User: The target is a putative snRNP Sm-like protein from Archaea, and the binder is an antibody Fv. What site does it cover?

Target sequence: MPPRPLDVLNRSLKSPVIVRLKGGREFRGTLDGYDIHMNLVLLDAEEIQNGEVVRKVGSVVIRGDTVVFVSPAPGGE

Starting design: VH: EVQLQQSGPELVKPGASVKISCKASGYTSRYIIINWVKQSPEKSLEWIGEMLLQFEFPTYNQNFKAKATLTVDQSSSTAYMQLKSLTSEDSAVYYCARNQNEEGLLGYPGMAVWGTGTTVTVSS VL: DIQMTQSPASLSASVGATVTITCRTSENVDDGLAWYQQRQGKSPQLLVYAADNLHDGVPSRFSGSGSGTQYSLKINSLQSEDVARYYCQHSEDYPYTFGGGTQLEIK

Here is the predicted structure of the unmutated complex.
Amino acid sequence: MPPRPLDVLNRSLKSPVIVRLKGGREFRGTLDGYDIHMNLVLLDAEEIQNGEVVRKVGSVVIRGDTVVFVSPAPGGE
Amino acid sequence: EVQLQQSGPELVKPGASVKISCKASGYTSRYIIINWVKQSPEKSLEWIGEMLLQFEFPTYNQNFKAKATLTVDQSSSTAYMQLKSLTSEDSAVYYCARNQNEEGLLGYPGMAVWGTGTTVTVSS
Amino acid sequence: DIQMTQSPASLSASVGATVTITCRTSENVDDGLAWYQQRQGKSPQLLVYAADNLHDGVPSRFSGSGSGTQYSLKINSLQSEDVARYYCQHSEDYPYTFGGGTQLEIK
């Protein structure tokens, strides 16, 4: 089997994540795809400010060079 | 199975533009990355950029950003590359090529399926 | 951009021989290295990806190896059908770049 890049992202597929961008913006959505450059597809995505949803974005692709981190979203705690 | 069908050869004058098509078919994956590659008459290969078809999400080699524009028609699964302000240095064979796919990946490195190439000849 | 230096630029070998083509990179590419075969008049074809993974349908006499900044494509039991031009290509970071190619001939 070919190696999968970024095993942490692979384990988060089809699960909610929080994505932090350069400049401080955050998004929450279901991780539906990624690549080695950390380009990400989120489904049902929402922008978060101060812990609150400020807009619904829907399906979005995020350019990897803008990503600071990706973490599991609350739902398992 | 998976095929990439490219448009036919182009003979054009300096200063003109051309638009090359690459139609993807026979795939079942949710996400498709299409690469564009230039092969000079001296056989060197240069990566021009890539396109995530489902989101019209291009990434360019900076050296080609002023020369090439990547677009997509999502309904027909067709990627396009427009080359503008053509000179004799743009005479080449242009390939489209699809990355490998695995579940959950937008594209996996390695261009597994190639089109047959589109020859562009810029006459003087 | 990551520079890719292929060697040799050309080589000639007999059917049945073992040949090795090398690719040096100016920066660590972390096994993000592919090899392509291009027969005259044809599109390139993927042989090896991620340094040492053989693409489906490629004969097992082809193999890739290496790490860091130095990679090799090895062809065992050379066949006449292996006459082609071979390229390495990295995918570690944008932009992707190719080696200058190696022309393989049968003598």

Model: The site spans the proline-rich N-terminus, Leu13 and Lys14, most of Asp32 to Val41, and Ser59 to Val61 with Arg63. All structures and outcomes here come from computation, not from experiment. Binder residues carry H: or L: for the heavy or light chain, target residues have no prefix, and numbering is sequential along each chain.

User: What do H:E102G and L:H55E do?

Model: The pair is predicted to be very harmful. H:Glu102 in CDR-H3 forms a salt bridge with Arg4, which glycine cannot, and nearby loop contacts with Pro2, Arg4 and Pro5 also go. Neither residue at L:55 has a steady contact, so the lost bridge is the likelier cause. The start remains the running best.

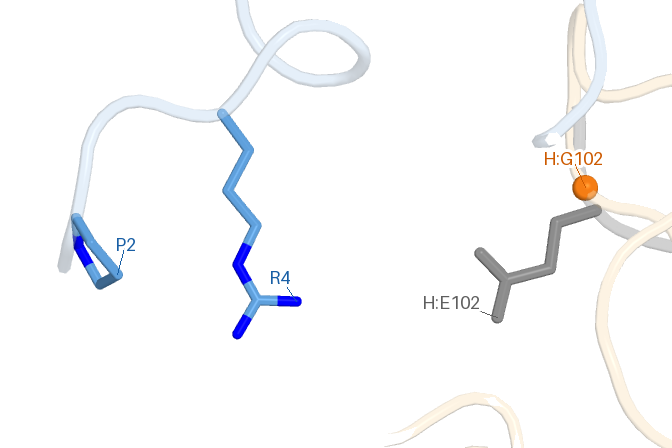
H:E102G near Pro2 and Arg4, with the old side chain gray, the new one orange and target residues blue. Here and below, any dashes link polar atoms that lie close in one sampled model; a bond that most other predictions lack is treated as absent in the text.

User: What about H:P58I with L:Y94L?

Model: This mutant is predicted to be harmful. H:58 keeps its backbone hydrogen bond to Arg63. L:Tyr94, however, lies against His37 and hydrogen-bonds to Asn39, while leucine does neither, probably because it lacks the ring and hydroxyl.

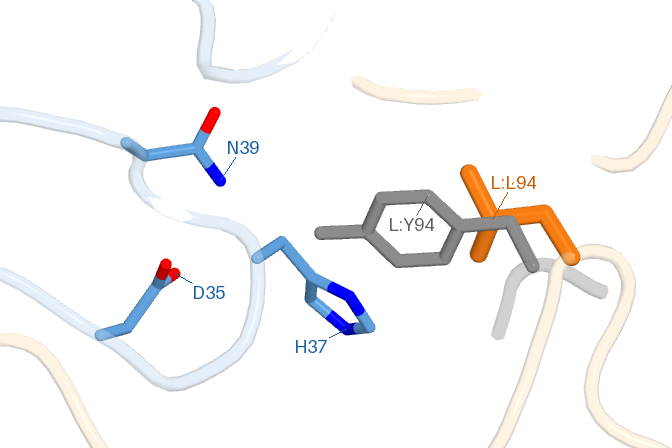
L:Y94L beside Asp35, His37 and Asn39.

User: And H:F55W with H:F57H?

Model: These are predicted to be severely harmful. In CDR-H2, H:Phe55 covers Val41 and Ser59 to Val61, and H:Phe57 meets Asn39, Val61 and Arg63. The mutant cannot be placed reliably. This valine-rich surface may be a poor match for a bulkier ring beside a more polar one.

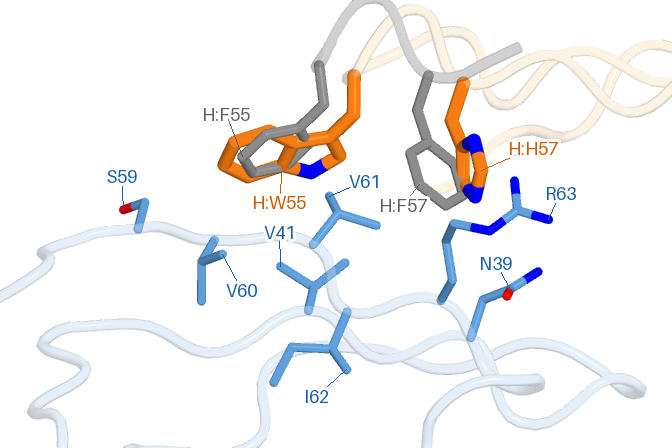
H:F55W and H:F57H with Asn39, Val41 and Ser59 to Arg63.

User: How do H:L105I and H:L106N fare?

Model: They are predicted to be very harmful. H:Leu105 rests on Pro5 and Tyr34, while H:Leu106 nestles among Gly33, Tyr34, Asp35, Asn39 and Val41 and pairs its backbone with that of Tyr34. No dependable binding mode remains, plausibly because burying a polar amide there is costly, though the branching of isoleucine may contribute.

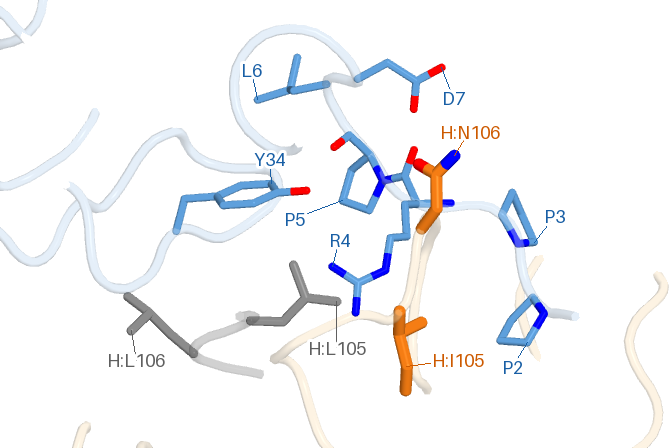
H:L106N and H:L105I laid onto the earlier design's pose, with Pro2 to Asp7 and Tyr34.

User: What happens with H:P58T and H:Y108D?

Model: The combination is predicted to be harmful. Threonine preserves the backbone bond to Arg63. H:Tyr108 lies across Pro2, Pro3 and Pro5 and hydrogen-bonds to the Pro3 backbone; aspartate keeps none of this, and other contacts with the N-terminus fall away too. Aromatic rings stack well on prolines, which likely explains the cost.

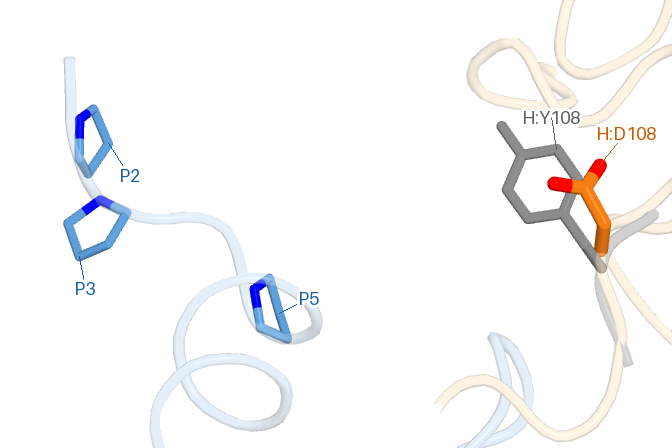
H:Y108D beside Pro2, Pro3 and Pro5.

User: What about H:E103K and H:L105K?

Model: The two lysines are predicted to be strongly harmful. Reversing the charge of H:Glu103 removes its salt bridge with Lys14, and its backbone bond to Arg4 goes as well. H:Lys105 still meets Tyr34, but H:Tyr108 loses much of its hold on the prolines. Positive charge seems unwelcome near Arg4 and Lys14.

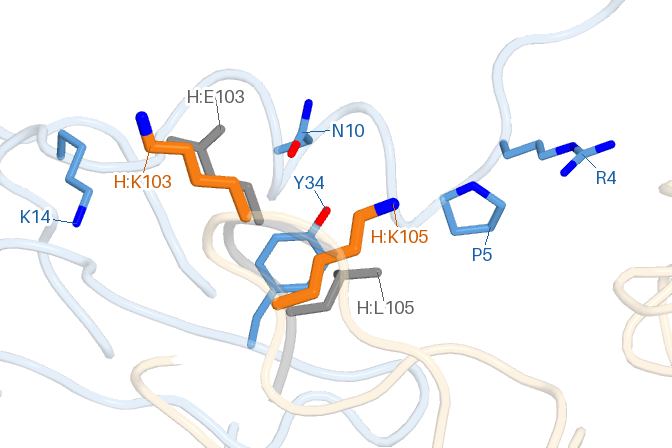
H:L105K and H:E103K with Arg4, Pro5, Lys14 and Tyr34.

User: Suppose the changes are H:G104A, H:L105N, L:Y49F and L:S91N?

Model: That set is predicted to be very harmful. In the running best, H:Gly104 bonds backbone to backbone with Tyr34, H:Leu105 contacts Pro5 and Tyr34, L:Tyr49 meets Pro2, and L:Ser91 grazes Ile36 and His37. The mutant's placement is uncertain, so a disturbed CDR-H3 tip is only one possible explanation.

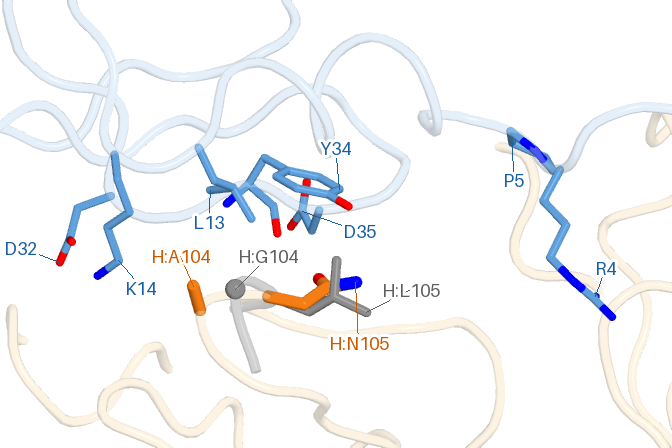
H:L105N and H:G104A near Arg4, Pro5, Leu13 and Tyr34.

User: And H:Y31G, H:F55Q, H:Y108E and H:P109V?

Model: Together they are predicted to be severely harmful. H:Tyr31 hydrogen-bonds to Asp32 and leans on Val41, H:Phe55 covers the valines, H:Tyr108 covers the prolines, and H:Pro109 sits against Ile36. No convincing complex emerges, perhaps because aromatic surface disappears from several parts of the site at once.

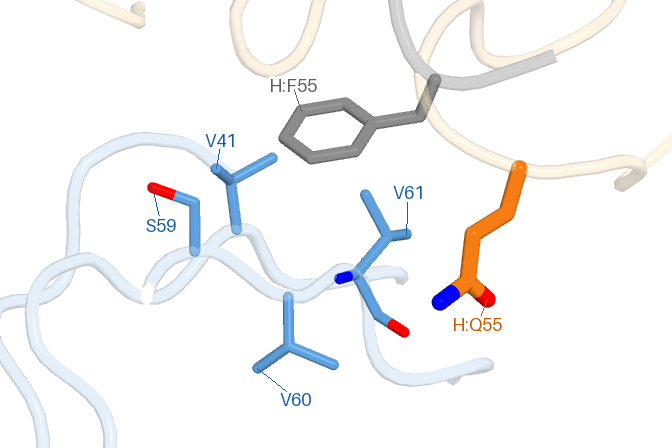
H:F55Q with Val41, Ser59, Val60 and Val61.

User: What do L:G32I and L:E92Y do?

Model: They are predicted to be helpful, and this mutant becomes the running best. L:Gly32 in CDR-L1 has no steady contact, whereas isoleucine reaches Ile36, a hydrophobic pairing that may account for the gain. L:92 only brushes His37 before and after, though its share cannot be separated. Elsewhere, H:Phe57 picks up Ile62 and H:Tyr108 lets go of Pro5.

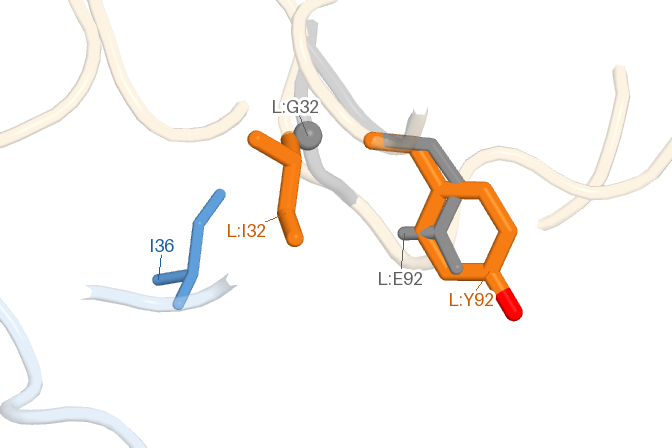
L:E92Y and L:G32I with Ile36.

User: On that background, what about H:Y31T and H:T59E?

Model: This pair is predicted to be very harmful. H:Tyr31 engages Asp32 and Val41, and H:Thr59 hydrogen-bonds to Arg63. Glutamate might look like a natural partner for that arginine, but the mutant has no trustworthy pose to support the idea. Threonine may also be too short to replace the tyrosine.

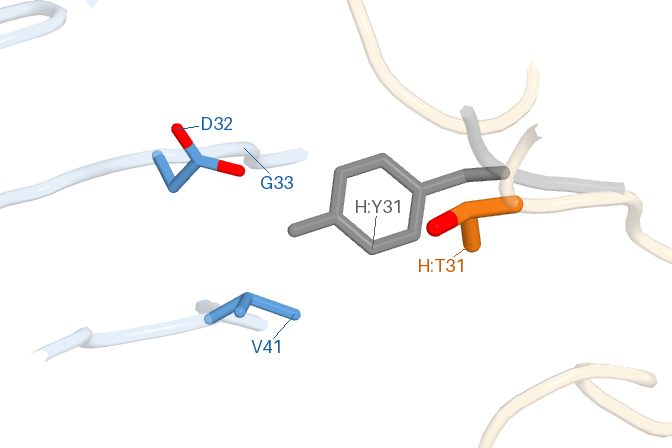
H:Y31T laid onto the earlier design's pose, with Asp32, Gly33 and Val41.

User: How about H:L52Y, H:L106F, H:Y108I and L:Y94H?

Model: The mutant is predicted to be strongly harmful. H:Leu52 only skims Val41 and Val61, but H:Leu106 fits closely around Tyr34, H:Tyr108 holds Pro2 and Pro3, and L:Tyr94 engages His37 and Asn39. With no reliable new arrangement, crowding by the added rings and loss of the tyrosine hydrogen bonds both remain candidates.

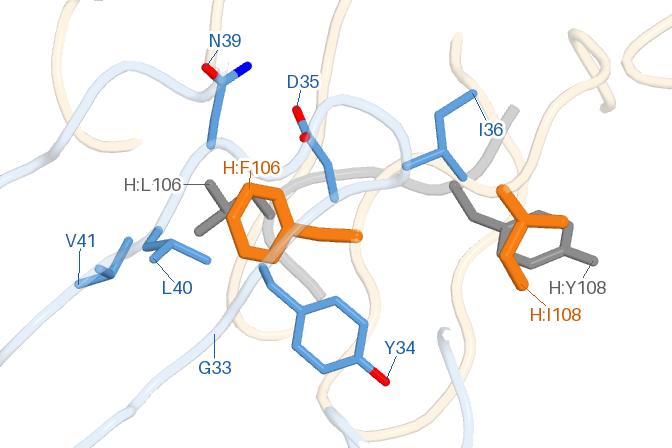
H:L106F and H:Y108I with Gly33 to Ile36 and Asn39 to Val41.

User: What comes of H:G104Y with L:Y49F?

Model: These changes are predicted to be very harmful. L:Phe49 still contacts Pro2. H:Tyr104 reaches Leu13 but gives up the glycine's backbone bond to Tyr34, and contacts with Arg4, Pro5 and Ile62 vanish elsewhere. Glycine probably permits a loop shape that a large side chain disrupts.

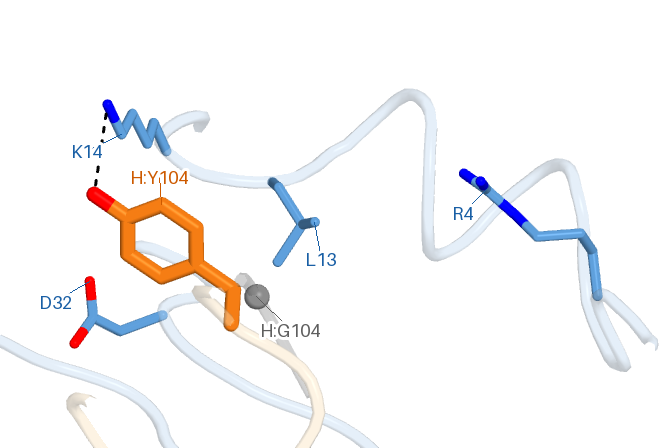
H:G104Y among Arg4, Leu13, Lys14 and Asp32.

User: And H:S29Y, H:R30K, H:P58T and L:D93E?

Model: This set is predicted to be helpful, and all four changes join the running best. H:Lys30 keeps the arginine's salt bridge with Asp32, without its packing, and is likewise near the positive Lys14. H:29 still has no steady contact, H:58 keeps its backbone bond to Arg63, and L:93 still grazes His37. H:Phe57 loses Ile62. The contacts do not explain the gain.

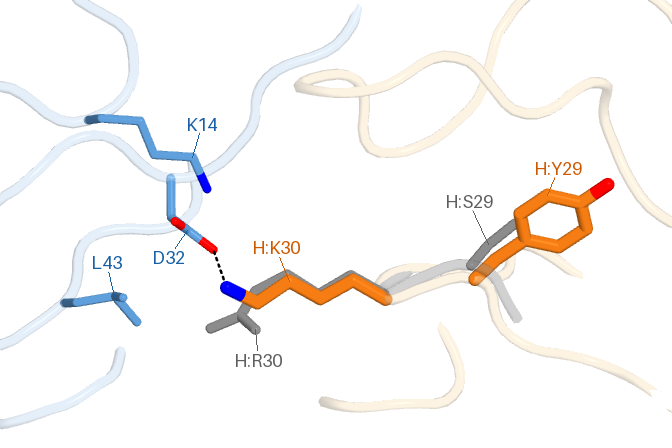
H:R30K and H:S29Y with Lys14, Asp32 and Leu43.

User: What do H:G107N and L:Y94T do from there?

Model: They are predicted to be severely harmful. H:Gly107 lightly touches Asp35, and L:Tyr94 holds His37 and Asn39. The mutant finds no well-defined position. Threonine probably lacks the tyrosine's reach, and asparagine may also strain CDR-H3.

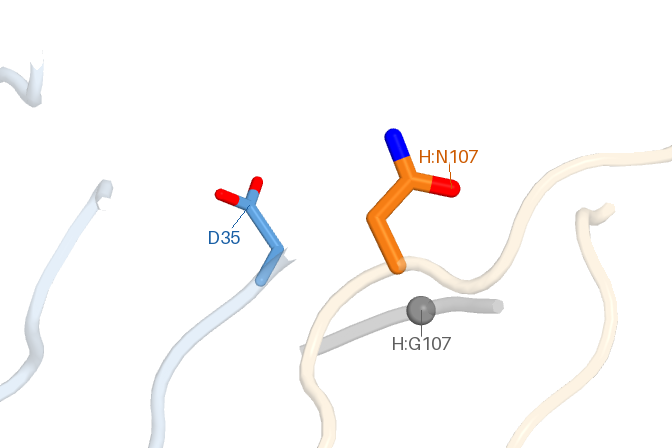
H:G107N beside Asp35.

User: What about H:K30Y, H:Y31W, H:F55Q and L:E93H?

Model: The four are predicted to be very harmful as a group. They remove the charge that pairs with Asp32, the hydroxyl that bonds to it and the ring over the valines, while L:Glu93 has little contact to lose. Those losses could explain the result, but the modelled complex is too uncertain to tell.

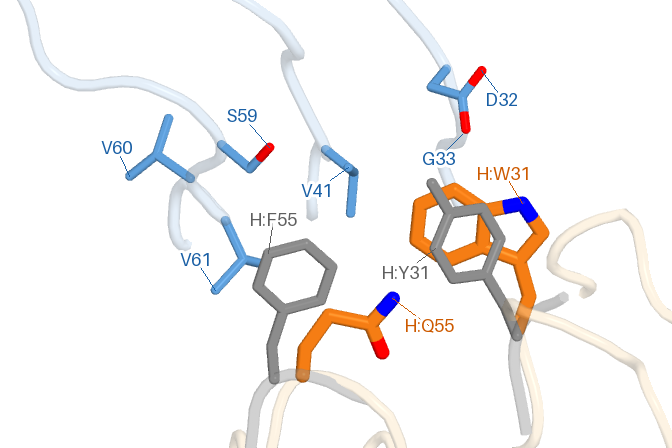
H:Y31W and H:F55Q laid onto the earlier design's pose, with Asp32, Gly33, Val41 and Ser59 to Val61.

User: How do H:Y29G, H:E102G, H:L105K and L:I32V fare?

Model: This mutant is predicted to be harmful. L:Val32 retains the Ile36 contact, and H:29 has no steady partner either way. H:Glu102, by now only brushing the N-terminus, loses even that as glycine, and lysine at H:105 merely grazes Tyr34 where leucine sits against it. The CDR-H3 changes seem the likelier cause.

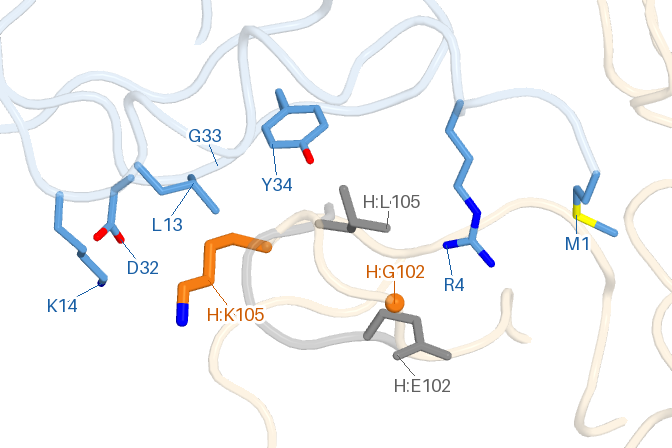
H:L105K and H:E102G near Met1, Arg4, Lys14 and Tyr34.

User: And H:N101G with H:Y108L?

Model: The pair is predicted to be harmful. Leucine keeps neither the tyrosine's contact with Pro2 and Pro3 nor its hydrogen bond, suggesting that hydrophobicity alone is insufficient. H:101 has no steady contact before or after, but glycine could loosen the loop, and the bond from H:Gly104 to Tyr34 does disappear.

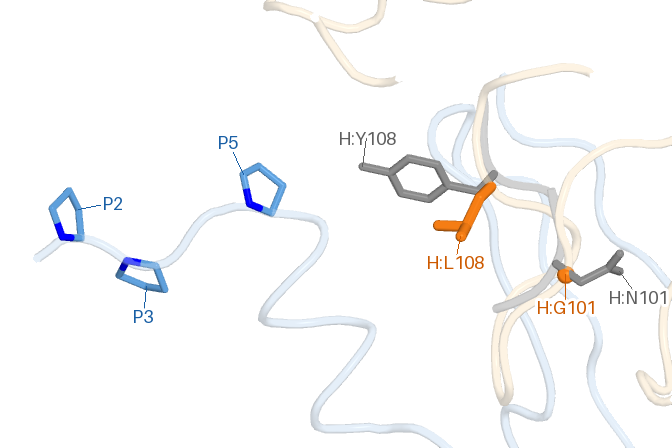
H:Y108L and H:N101G with Pro2, Pro3 and Pro5.

User: What happens with H:L105F and H:Y108W?

Model: These are predicted to be harmful. H:Phe105 extends beyond Tyr34 to Arg4, Pro5, Asp35 and Ile36, and H:Glu103 regains a salt bridge with Lys14. However, H:Trp108 lies on Pro2 and Pro5 without the bond to Pro3, and H:Leu106 loses Asn39 and Val41. The larger rings apparently gain contact at the expense of a better fit.

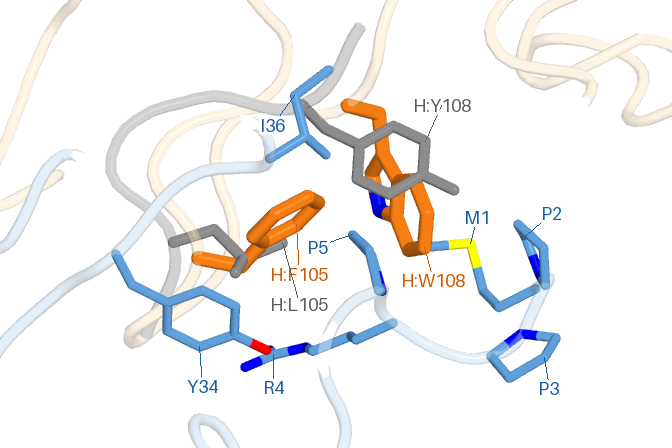
H:L105F and H:Y108W with Met1 to Pro5, Tyr34 and Ile36.

User: Which design is best overall?

Model: It carries L:G32I, L:E92Y, H:S29Y, H:R30K, H:P58T and L:D93E. Together these are predicted to be very helpful relative to the start, and the interface is modelled with confidence.

Final design: VH: EVQLQQSGPELVKPGASVKISCKASGYTYKYIIINWVKQSPEKSLEWIGEMLLQFEFTTYNQNFKAKATLTVDQSSSTAYMQLKSLTSEDSAVYYCARNQNEEGLLGYPGMAVWGTGTTVTVSS VL: DIQMTQSPASLSASVGATVTITCRTSENVDDILAWYQQRQGKSPQLLVYAADNLHDGVPSRFSGSGSGTQYSLKINSLQSEDVARYYCQHSYEYPYTFGGGTQLEIK

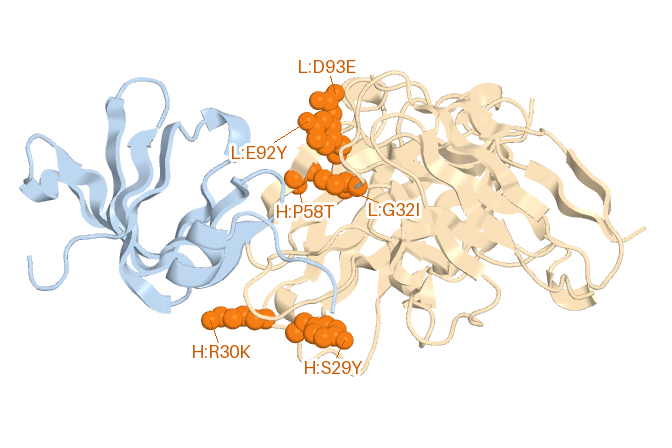
The whole final complex, with the target pale blue, the binder pale orange and side chains that differ from the start as orange spheres.

User: What does this target want from a binder?

Model: The changes all come in groups, so preferences at single positions are inferences. The predictions favor a CDR-H3 with H:Gly104 and H:Leu106 pairing with the Tyr34 backbone, leucine at H:105, and tyrosine at H:108 offering a ring and a hydroxyl to the N-terminal prolines. Glutamates at H:102 and H:103 suit the region around Arg4 and Lys14.

Around that loop, they favor phenylalanines at H:55 and H:57 over the valine-rich strands, a positive H:30 and tyrosine at H:31 for Asp32, and threonine at H:59 for Arg63. On the light chain, they favor tyrosines at L:94 and L:96 against His37 and a branched hydrophobic residue at L:32 against Ile36. H:58 bonds through its backbone and appears more tolerant.

The predictions argue against lysines at the CDR-H3 tip, polar replacements for the contacting leucines and phenylalanines, smaller substitutes for the hydrogen-bonding tyrosines, and larger rings where the fit is already close.